# Nanobody design against a DUF7330 domain-containing protein

The target is a DUF7330 domain-containing protein from Suillineae fungi, possibly a single domain of it. The site spans several strands and neighbouring loops, mixing charged, aromatic and aliphatic side chains.

Target sequence: MIILEKQLQDECAEVEEAGKDQTEAANNAMDDAPPPAYSTHVQHTSSSGSTEFQPPSKPTNFLSLVLKDKPIRGCYVIDPRMEIPLNLLPPLNTGETDQERKNLFLRTKDGSIDADIWLVGQEEATPRSGRRTTLSLSSDDGSITAKINTVKVIAPFLLDIYSRDGRVTVLLPRSFHGSLLLTTRQSTKLSDDLMQQSTMLSTVEHTRRYFVGDTGDVSHRLFGNDWNGDELKVVSRDGRIIIRYKDEAELPKFGFFSRIFSS

Starting nanobody (VHH) sequence: QVQLVESGGGLVQAGGTLKLSCAASGSIFYIYSMAWYRQAPGKQRELVASIDEFNDIDYADSVKGRFTISKDNAENTLYLRMNSLKPEDTAVYYCKADIRSSAGLGDYWGQGTQVTVSS

Computed backbone of the complex, before any changes:
Amino acid sequence: MIILEKQLQDECAEVEEAGKDQTEAANNAMDDAPPPAYSTHVQHTSSSGSTEFQPPSKPTNFLSLVLKDKPIRGCYVIDPRMEIPLNLLPPLNTGETDQERKNLFLRTKDGSIDADIWLVGQEEATPRSGRRTTLSLSSDDGSITAKINTVKVIAPFLLDIYSRDGRVTVLLPRSFHGSLLLTTRQSTKLSDDLMQQSTMLSTVEHTRRYFVGDTGDVSHRLFGNDWNGDELKVVSRDGRIIIRYKDEAELPKFGFFSRIFSS
Amino acid sequence: QVQLVESGGGLVQAGGTLKLSCAASGSIFYIYSMAWYRQAPGKQRELVASIDEFNDIDYADSVKGRFTISKDNAENTLYLRMNSLKPEDTAVYYCKADIRSSAGLGDYWGQGTQVTVSS
Repeated sequence: MIILEKQLQDECAEVEEAGKDQTEAANNAMDDAPPPAYSTHVQHTSSSGSTEFQPPSKPTNFLSLVLKDKPIRGCYVIDPRMEIPLNLLPPLNTGETDQERKNLFLRTKDGSIDADIWLVGQEEATPRSGRRTTLSLSSDDGSITAKINTVKVIAPFLLDIYSRDGRVTVLLPRSFHGSLLLTTRQSTKLSDDLMQQSTMLSTVEHTRRYFVGDTGDVSHRLFGNDWNGDELKVVSRDGRIIIRYKDEAELPKFGFFSRIFSS
Repeated sequence: QVQLVESGGGLVQAGGTLKLSCAASGSIFYIYSMAWYRQAPGKQRELVASIDEFNDIDYADSVKGRFTISKDNAENTLYLRMNSLKPEDTAVYYCKADIRSSAGLGDYWGQGTQVTVSS
């Protein structure tokens, strides 16, 4: 039994500094694997083992937030299966059709974006309706950090990030299986763990293209492009692009220093 | 693919009025700004007017008070209403849009429409 909704709610309600000094509380992040913590017993929040869905951050769909000067910082729980009455849908962006409405659209011109995004799936993979969950984040001058978390088995997603001058950092779930299309005049860095799962497909001018996962799913033919899995598109005209896994371990610097100082 | 098509240019006498249109079509994710530029013979292309997603508008000094930029989001169309036209307004007028699309870099230009103001 996966009791991920309760932990999701707790994480979204609690800022990073959860867990206090250890910060190990980040391990209760909802990866595509079952959470290590038994949501149950949970001694800290109201996570006393109920499987009833009562999130502190209610799921939504087709959320659009457009600001001019202010940063966007938040935790966004997106359920792409949630139906929204037509009169409550956000207005379409310029040039957007009803079919192109994004499941999450975050735009600020001059502010930064720090988005902790939780995609809600189902207990089992499928049904595959062929429609991907679409997420769009953009800022001209601010940095963009996007962290993608998953609850259960999610549908494929397309994450589209645009910045003119800002640094872009994307933290992907380990379940990510699909393409990366990265464009910048500056540097692009994939973490070592992500690079080990990636195949470079092309580098043309300022654009690098990778495929993450089993290359047997990638058509090497120039035609017949029916891949409908995960996709990340990032453009930062003058900013760095950094892509890594959300649960990727950095070097355990504290462990090294701790051992030296302790001995 | 994204396409911008201008229309509404032509020959007009000094003091006259023209209205230019620019229709945007294609796979557009978001339009950040749109603008009119012009290029007179022997001169460099210059900004005439711009409008962004927040309806902030900027005009070149030479057209302030005479030209009005506007957009119609339902029709994906940019307009330039040009009043009190002068011979020095004679130029090819270009539509520019800063658009997020699958192609990546974002700047798109139309082919231009000729405006000729006779004295």

All structures and binding outcomes here are computed, and none of these binders has been made or assayed. Numbering is sequential along each chain and follows no antibody scheme.

The starting binder is the first working design. Its CDR1 rests Tyr30 on target Phe105 and Arg107, and Tyr32 on target Arg107, Ser138 and Tyr162. In CDR2, Phe54 lies across target Val66, Leu67, Lys68 and Lys109, while Glu53 and Asp56 pair with target Arg107 and Lys68 respectively. In CDR3, Arg100 pairs with target Asp160.

Design 1. With Ile31→Asn + Tyr32→Met + Asp52→Gln in place, predicted binding is weaker than for the working design. Originally Ile31 has no stable contact and Asp52 only grazes target Lys109, whereas Tyr32 is well packed. Losing that ring is a plausible cause, but the substitutions come together and the new complex cannot be modelled reliably.

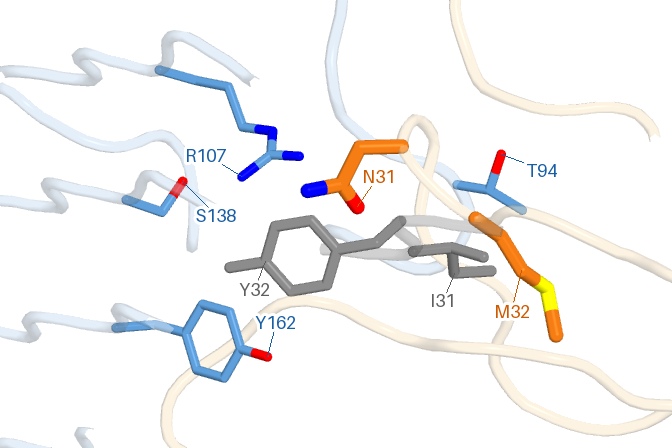
Tyr32→Met and Ile31→Asn, with old side chains in gray, new ones in orange, and target Thr94, Arg107, Ser138 and Tyr162 in blue. Dashes in these pictures mark polar contacts in a single prediction; only those that persist from model to model count as bonds in the text.

Design 2. Phe29→Leu + Arg100→Lys + Ser102→Thr leaves the nanobody a roughly equal binder in the prediction. Lys100 keeps the salt bridge to target Asp160 but lacks arginine's packing against target Tyr162. Binder positions 29 and 102 only brush the target before and after, which may explain their tolerance.

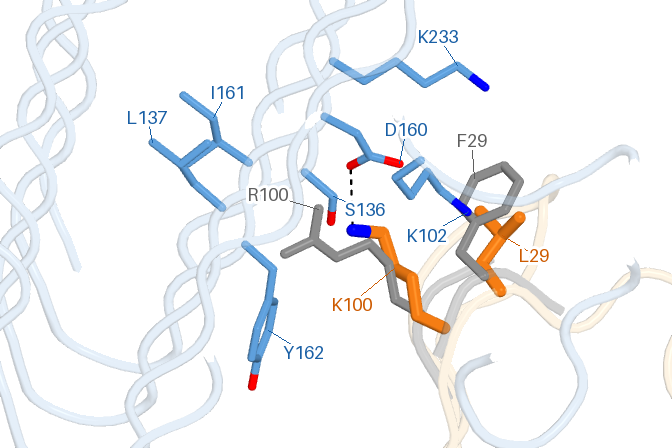
Arg100→Lys and Phe29→Leu, with target Lys102, Asp160, Tyr162 and Lys233.

Design 3. Once Leu105→Ser is introduced, binding is expected to increase. The CDR3 leucine has no lasting contact, whereas serine settles against target Tyr162, perhaps because a smaller side chain lets the loop approach the ring. This becomes the working design.

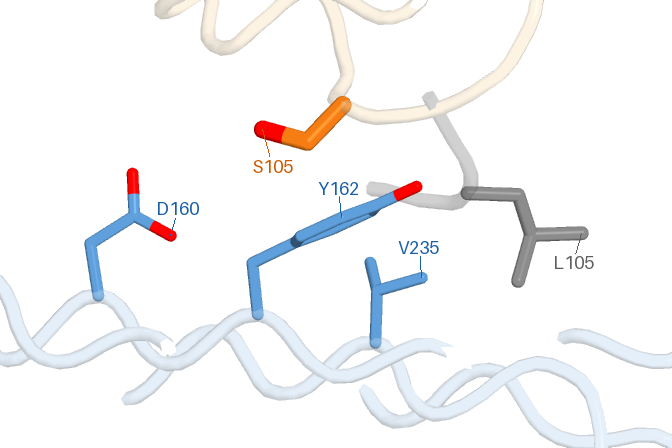
Leu105→Ser, with the old binder laid onto the new pose beside target Asp160, Tyr162 and Val235.

Design 4. With Tyr32→Arg in place, modelled binding is far weaker. Tyr32 packs against target Arg107, Ser138 and Tyr162 and hydrogen-bonds to that serine. The variant yields no dependable pose, but a flexible cation probably fits poorly where a flat ring lay beside a target arginine.

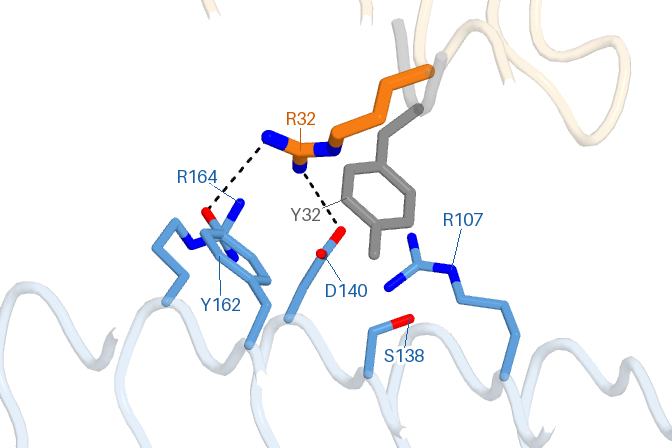
Tyr32→Arg, with target Arg107, Ser138, Asp140, Tyr162 and Arg164.

Design 5. Phe54→Gln makes the nanobody a much weaker predicted binder. Phe54 covers target Val66, Leu67, Lys68 and Lys109, and the variant cannot be placed with confidence. That patch, including the lysines' hydrocarbon stems, likely suits a nonpolar ring better than an amide.

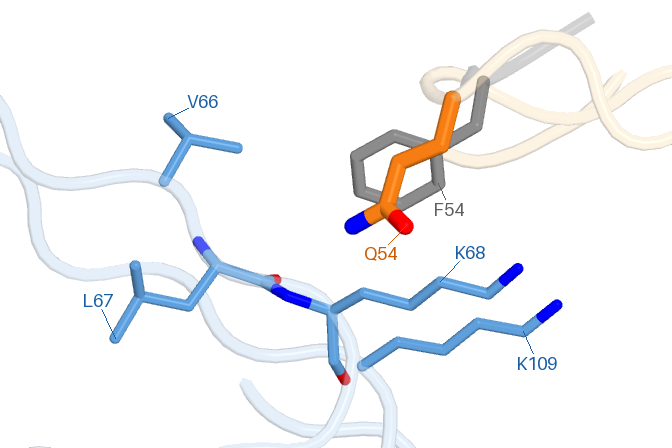
Phe54→Gln, with target Val66, Leu67, Lys68 and Lys109.

Design 6. Once Tyr32→Phe is made, binding is expected to rise sharply. The ring still packs against target Arg107, Ser138 and Tyr162, without the hydrogen bond to Ser138. Binder Tyr30 gains packing on target Arg107, and binder Arg100 loses packing on target Asp160. Burying the hydroxyl may have cost more than its bond returned. The working design now carries Leu105→Ser + Tyr32→Phe.

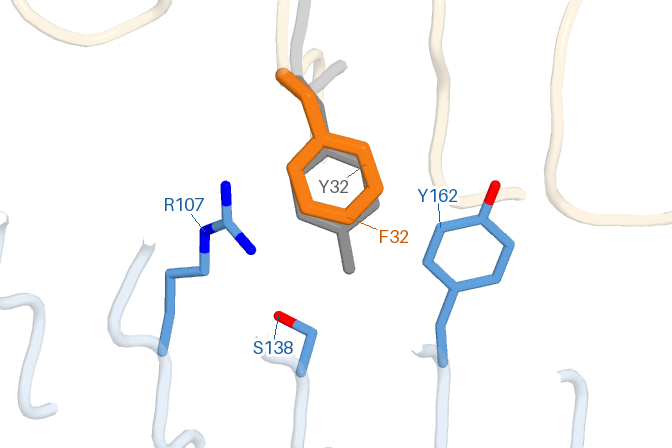
Tyr32→Phe, with target Arg107, Ser138 and Tyr162.

Design 7. With Glu53→Asp in place, computed binding is weaker. The shorter acid still pairs with target Arg107, and binder Phe54, Asp56 and Asn73 gain contacts. However, binder Phe29 leaves target Phe105, Tyr30 leaves target Arg107, and Arg100 loses its hydrogen bond to target Ser136. The shorter reach may shift the binder at CDR1's expense.

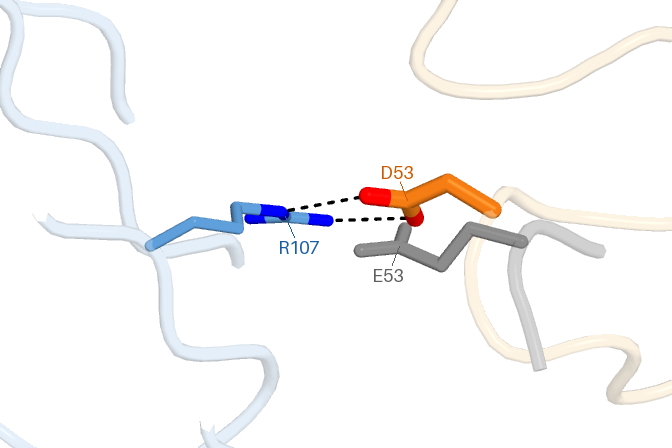
Glu53→Asp, with target Arg107.

Design 8. Phe29→Ser leaves a weaker binder in the prediction. In the working design, this CDR1 ring lies against target Lys102 and Phe105. Serine offers only a backbone hydrogen bond to target Asn93, which apparently does not repay the lost packing in this setting.

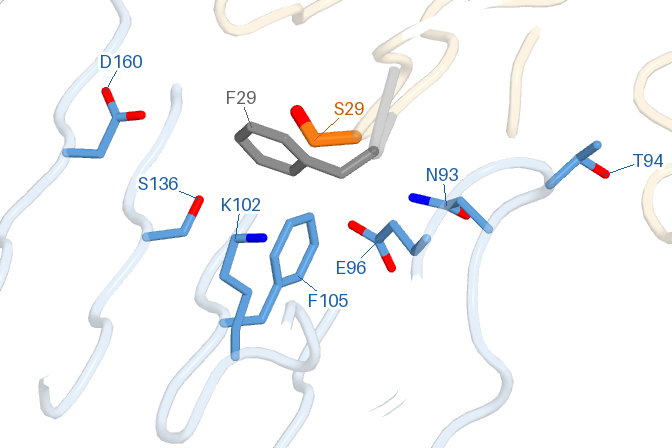
Phe29→Ser, with target Asn93, Lys102 and Phe105.

Design 9. Once Phe29→Leu + Glu53→Thr + Ser105→Thr is introduced, binding is expected to fall steeply. Thr53 cannot form the salt bridge to target Arg107, and Leu29 only skims a target loop, though Thr105 stays on target Tyr162. Binder Asp52 also nears the like-charged target Asp140. The lost bridge is a likely contributor, but its effect is not isolated.

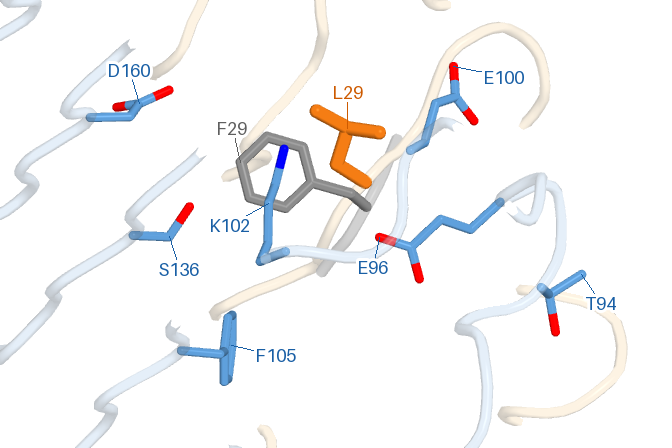
Phe29→Leu, with target Glu96, Glu100, Lys102 and Phe105.

Design 10. With Tyr30→Phe + Ile31→Phe + Ser105→Arg in place, predicted binding is far weaker. Phe30 keeps target Phe105 but trades target Arg107 for Val66, and position 31 remains unengaged. Binder Arg105 pairs with target Asp140 yet sits near the positive target Arg107, while binder Phe32 loses target Ser138 and Tyr162. Repulsion and disturbed packing may together outweigh the new salt bridge.

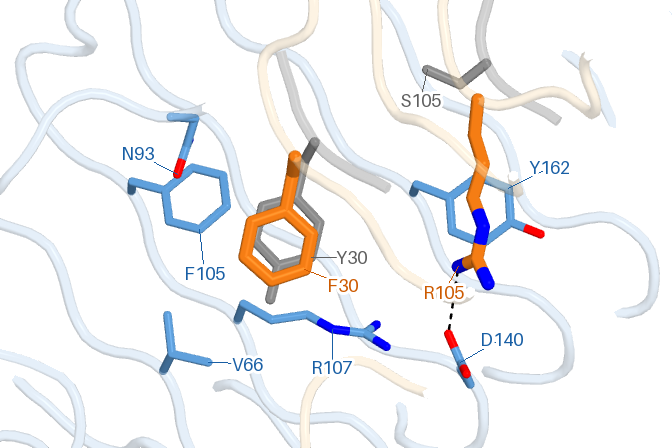
Tyr30→Phe and Ser105→Arg, with target Val66, Phe105, Arg107, Asp140 and Tyr162.

Design 11. Ser101→Thr leaves a much weaker binder in the model. Neither side chain holds a steady contact, so direct interactions do not explain this. The added branch may reshape CDR3, since binder Tyr30, Asp52 and Arg100 lose contacts with target Arg107, Lys109 and Ser136 respectively.

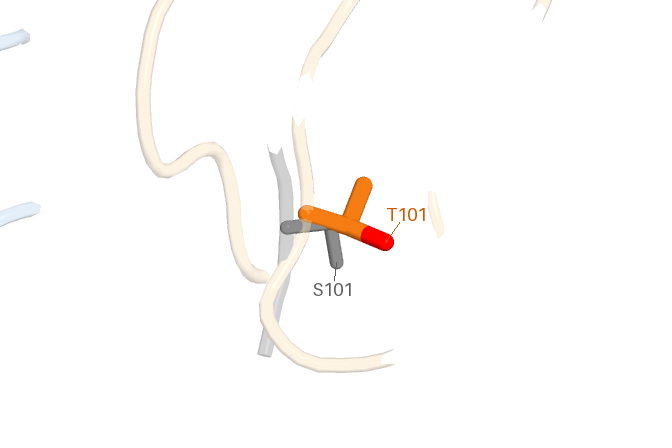
Ser101→Thr, with no target residue close enough to draw.

Design 12. Once Ala103→Ser is made, binding is expected to stay about level. This CDR3 position has no persistent target contact with either residue, so the added hydroxyl presumably matters little. The working design keeps alanine.

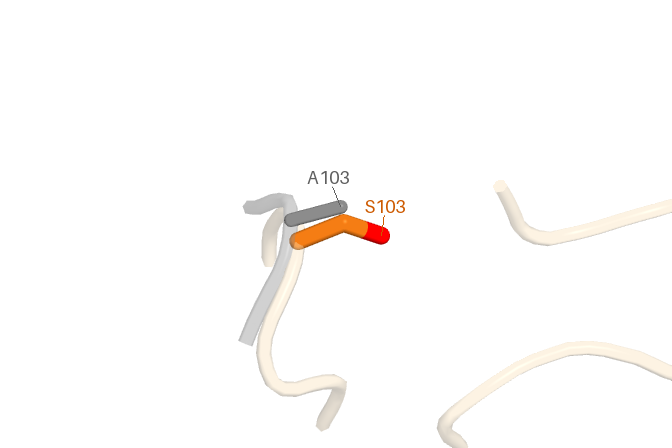
Ala103→Ser, with no target residue near enough to show.

Design 13. With Phe29→Thr + Arg100→Ser + Ser102→Gly in place, computed binding is about the same. Ser100 gives up all of arginine's contacts, including the salt bridge to target Asp160. Thr29 loses target Phe105 but keeps Lys102 and adds a backbone hydrogen bond to target Asn93. Gly102 retains a backbone bond to target Lys233, and binder Asp98 gains packing on target Tyr162. Gains may offset losses, and the working design is unchanged.

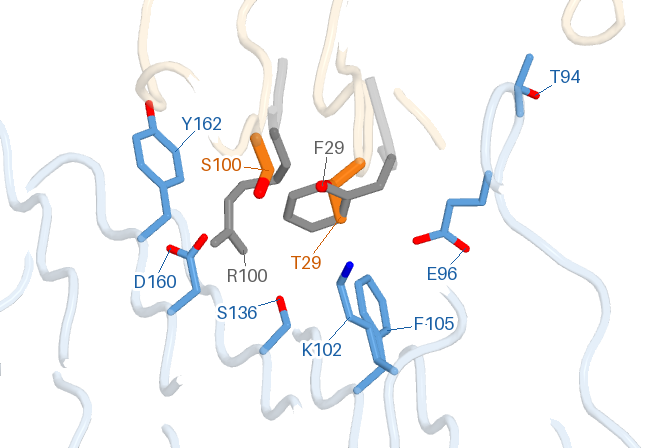
Phe29→Thr and Arg100→Ser, with target Lys102, Phe105, Ser136, Asp160 and Tyr162.

Design 14. Tyr30→Arg makes the nanobody a far weaker predicted binder. Arginine stays on target Phe105 and hydrogen-bonds to target Asn93, but drops tyrosine's contact with target Arg107. Binder Phe29 and Phe32 also lose target Phe105 and Tyr162 respectively, suggesting that Tyr30 helps seat the whole of CDR1.

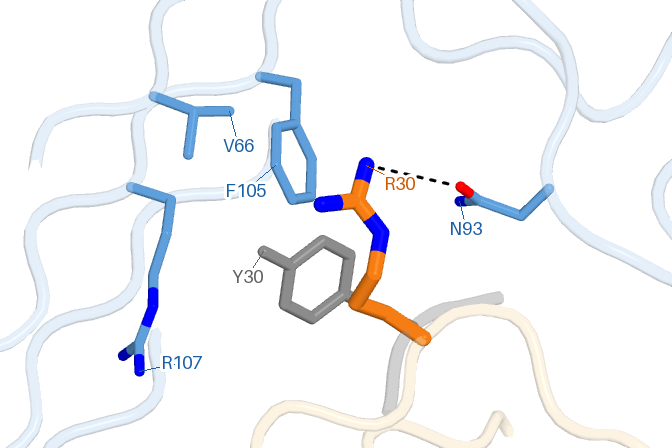
Tyr30→Arg, with target Val66, Asn93, Phe105 and Arg107.

Design 15. Once Tyr30→Asp is introduced, binding is expected to drop greatly. Aspartate likewise touches target Phe105, bonds to Asn93 and leaves Arg107, while binder Phe29 loses its packing. Since both charges fare badly, the missing tyrosine ring seems to matter more than the sign.

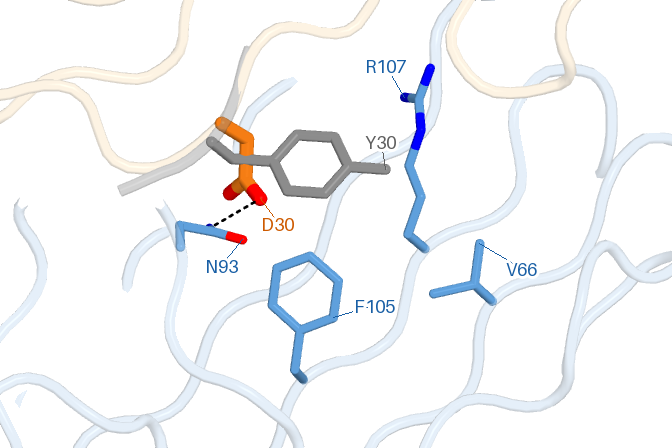
Tyr30→Asp, with target Val66, Asn93, Phe105 and Arg107.

Design 16. With Phe29→Ser + Glu53→Asp + Asp98→Ile in place, predicted binding is stronger. In CDR3, Ile98 replaces a hydrogen bond to target Tyr162 with nonpolar packing on it. Asp53 keeps the bridge to target Arg107, and Ser29 exchanges its packing for glancing contacts. Binder Phe54 gains target Arg107 as Tyr30 loses it, and Asp56 gains a bridge to target Lys109. The first two substitutions are each unfavorable alone, which points to Ile98 or to the combination, although Ile98 is never tried separately. All three enter the working design.

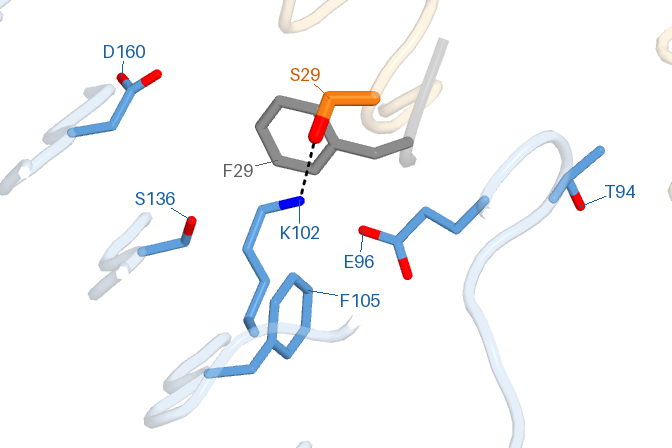
Phe29→Ser, with target Thr94, Glu96, Lys102 and Phe105.

Design 17. Ser102→Gly leaves a weaker binder in the prediction. Serine only grazes target Lys233, whereas glycine makes a backbone hydrogen bond to target Asp160. Despite some gains nearby, binder Ile98 comes off target Tyr162, and Arg100 loses its bonds to the backbone of target Leu137 and Asp160. Glycine is tolerated within design 13, so its flexibility may be costly mainly in this arrangement of CDR3. Serine stays.

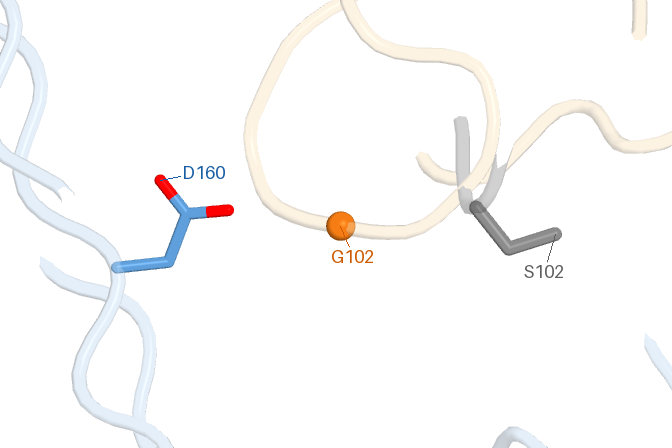
Ser102→Gly, with the old binder laid onto the new pose beside target Asp160.

The best overall is design 16, which differs from the start by Phe29→Ser + Tyr32→Phe + Glu53→Asp + Asp98→Ile + Leu105→Ser. It is predicted to bind far better than the start, with a confidently modelled interface.

Final sequence: QVQLVESGGGLVQAGGTLKLSCAASGSISYIFSMAWYRQAPGKQRELVASIDDFNDIDYADSVKGRFTISKDNAENTLYLRMNSLKPEDTAVYYCKAIIRSSAGSGDYWGQGTQVTVSS

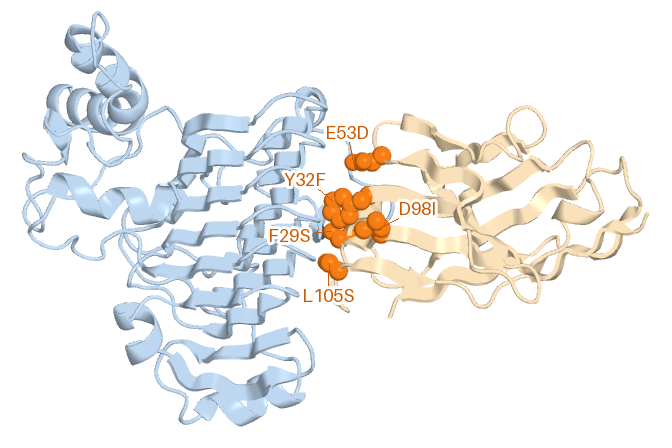
The final complex, with the target in pale blue, the binder in pale orange and side chains that differ from the start as orange spheres.

The predictions favor three aromatic anchors on the binder: Tyr30 on target Asn93 and Phe105, Phe32 on target Arg107, Ser138 and Tyr162, and Phe54 on the patch around target Val66 and Leu67. At position 32, phenylalanine is strongly preferred to tyrosine. They also favor an acidic CDR2, with Asp52, Asp53 and Asp56 meeting target Lys109, Arg107 and Lys68, though the shorter acid at 53 accompanies a gain only in combination.

In CDR3, the predictions favor a small serine at 105 and, within the final combination, a nonpolar Ile98 against target Tyr162. Binder Arg100 holds target Asp160, although lysine or serine is tolerated there alongside other substitutions. The predictions argue against charges at binder positions 30 and 32, a polar amide at 54, and possibly the loss of the acid at 53. They also favor keeping Ser101 and Ser102, where small changes can disturb the interface despite little direct contact.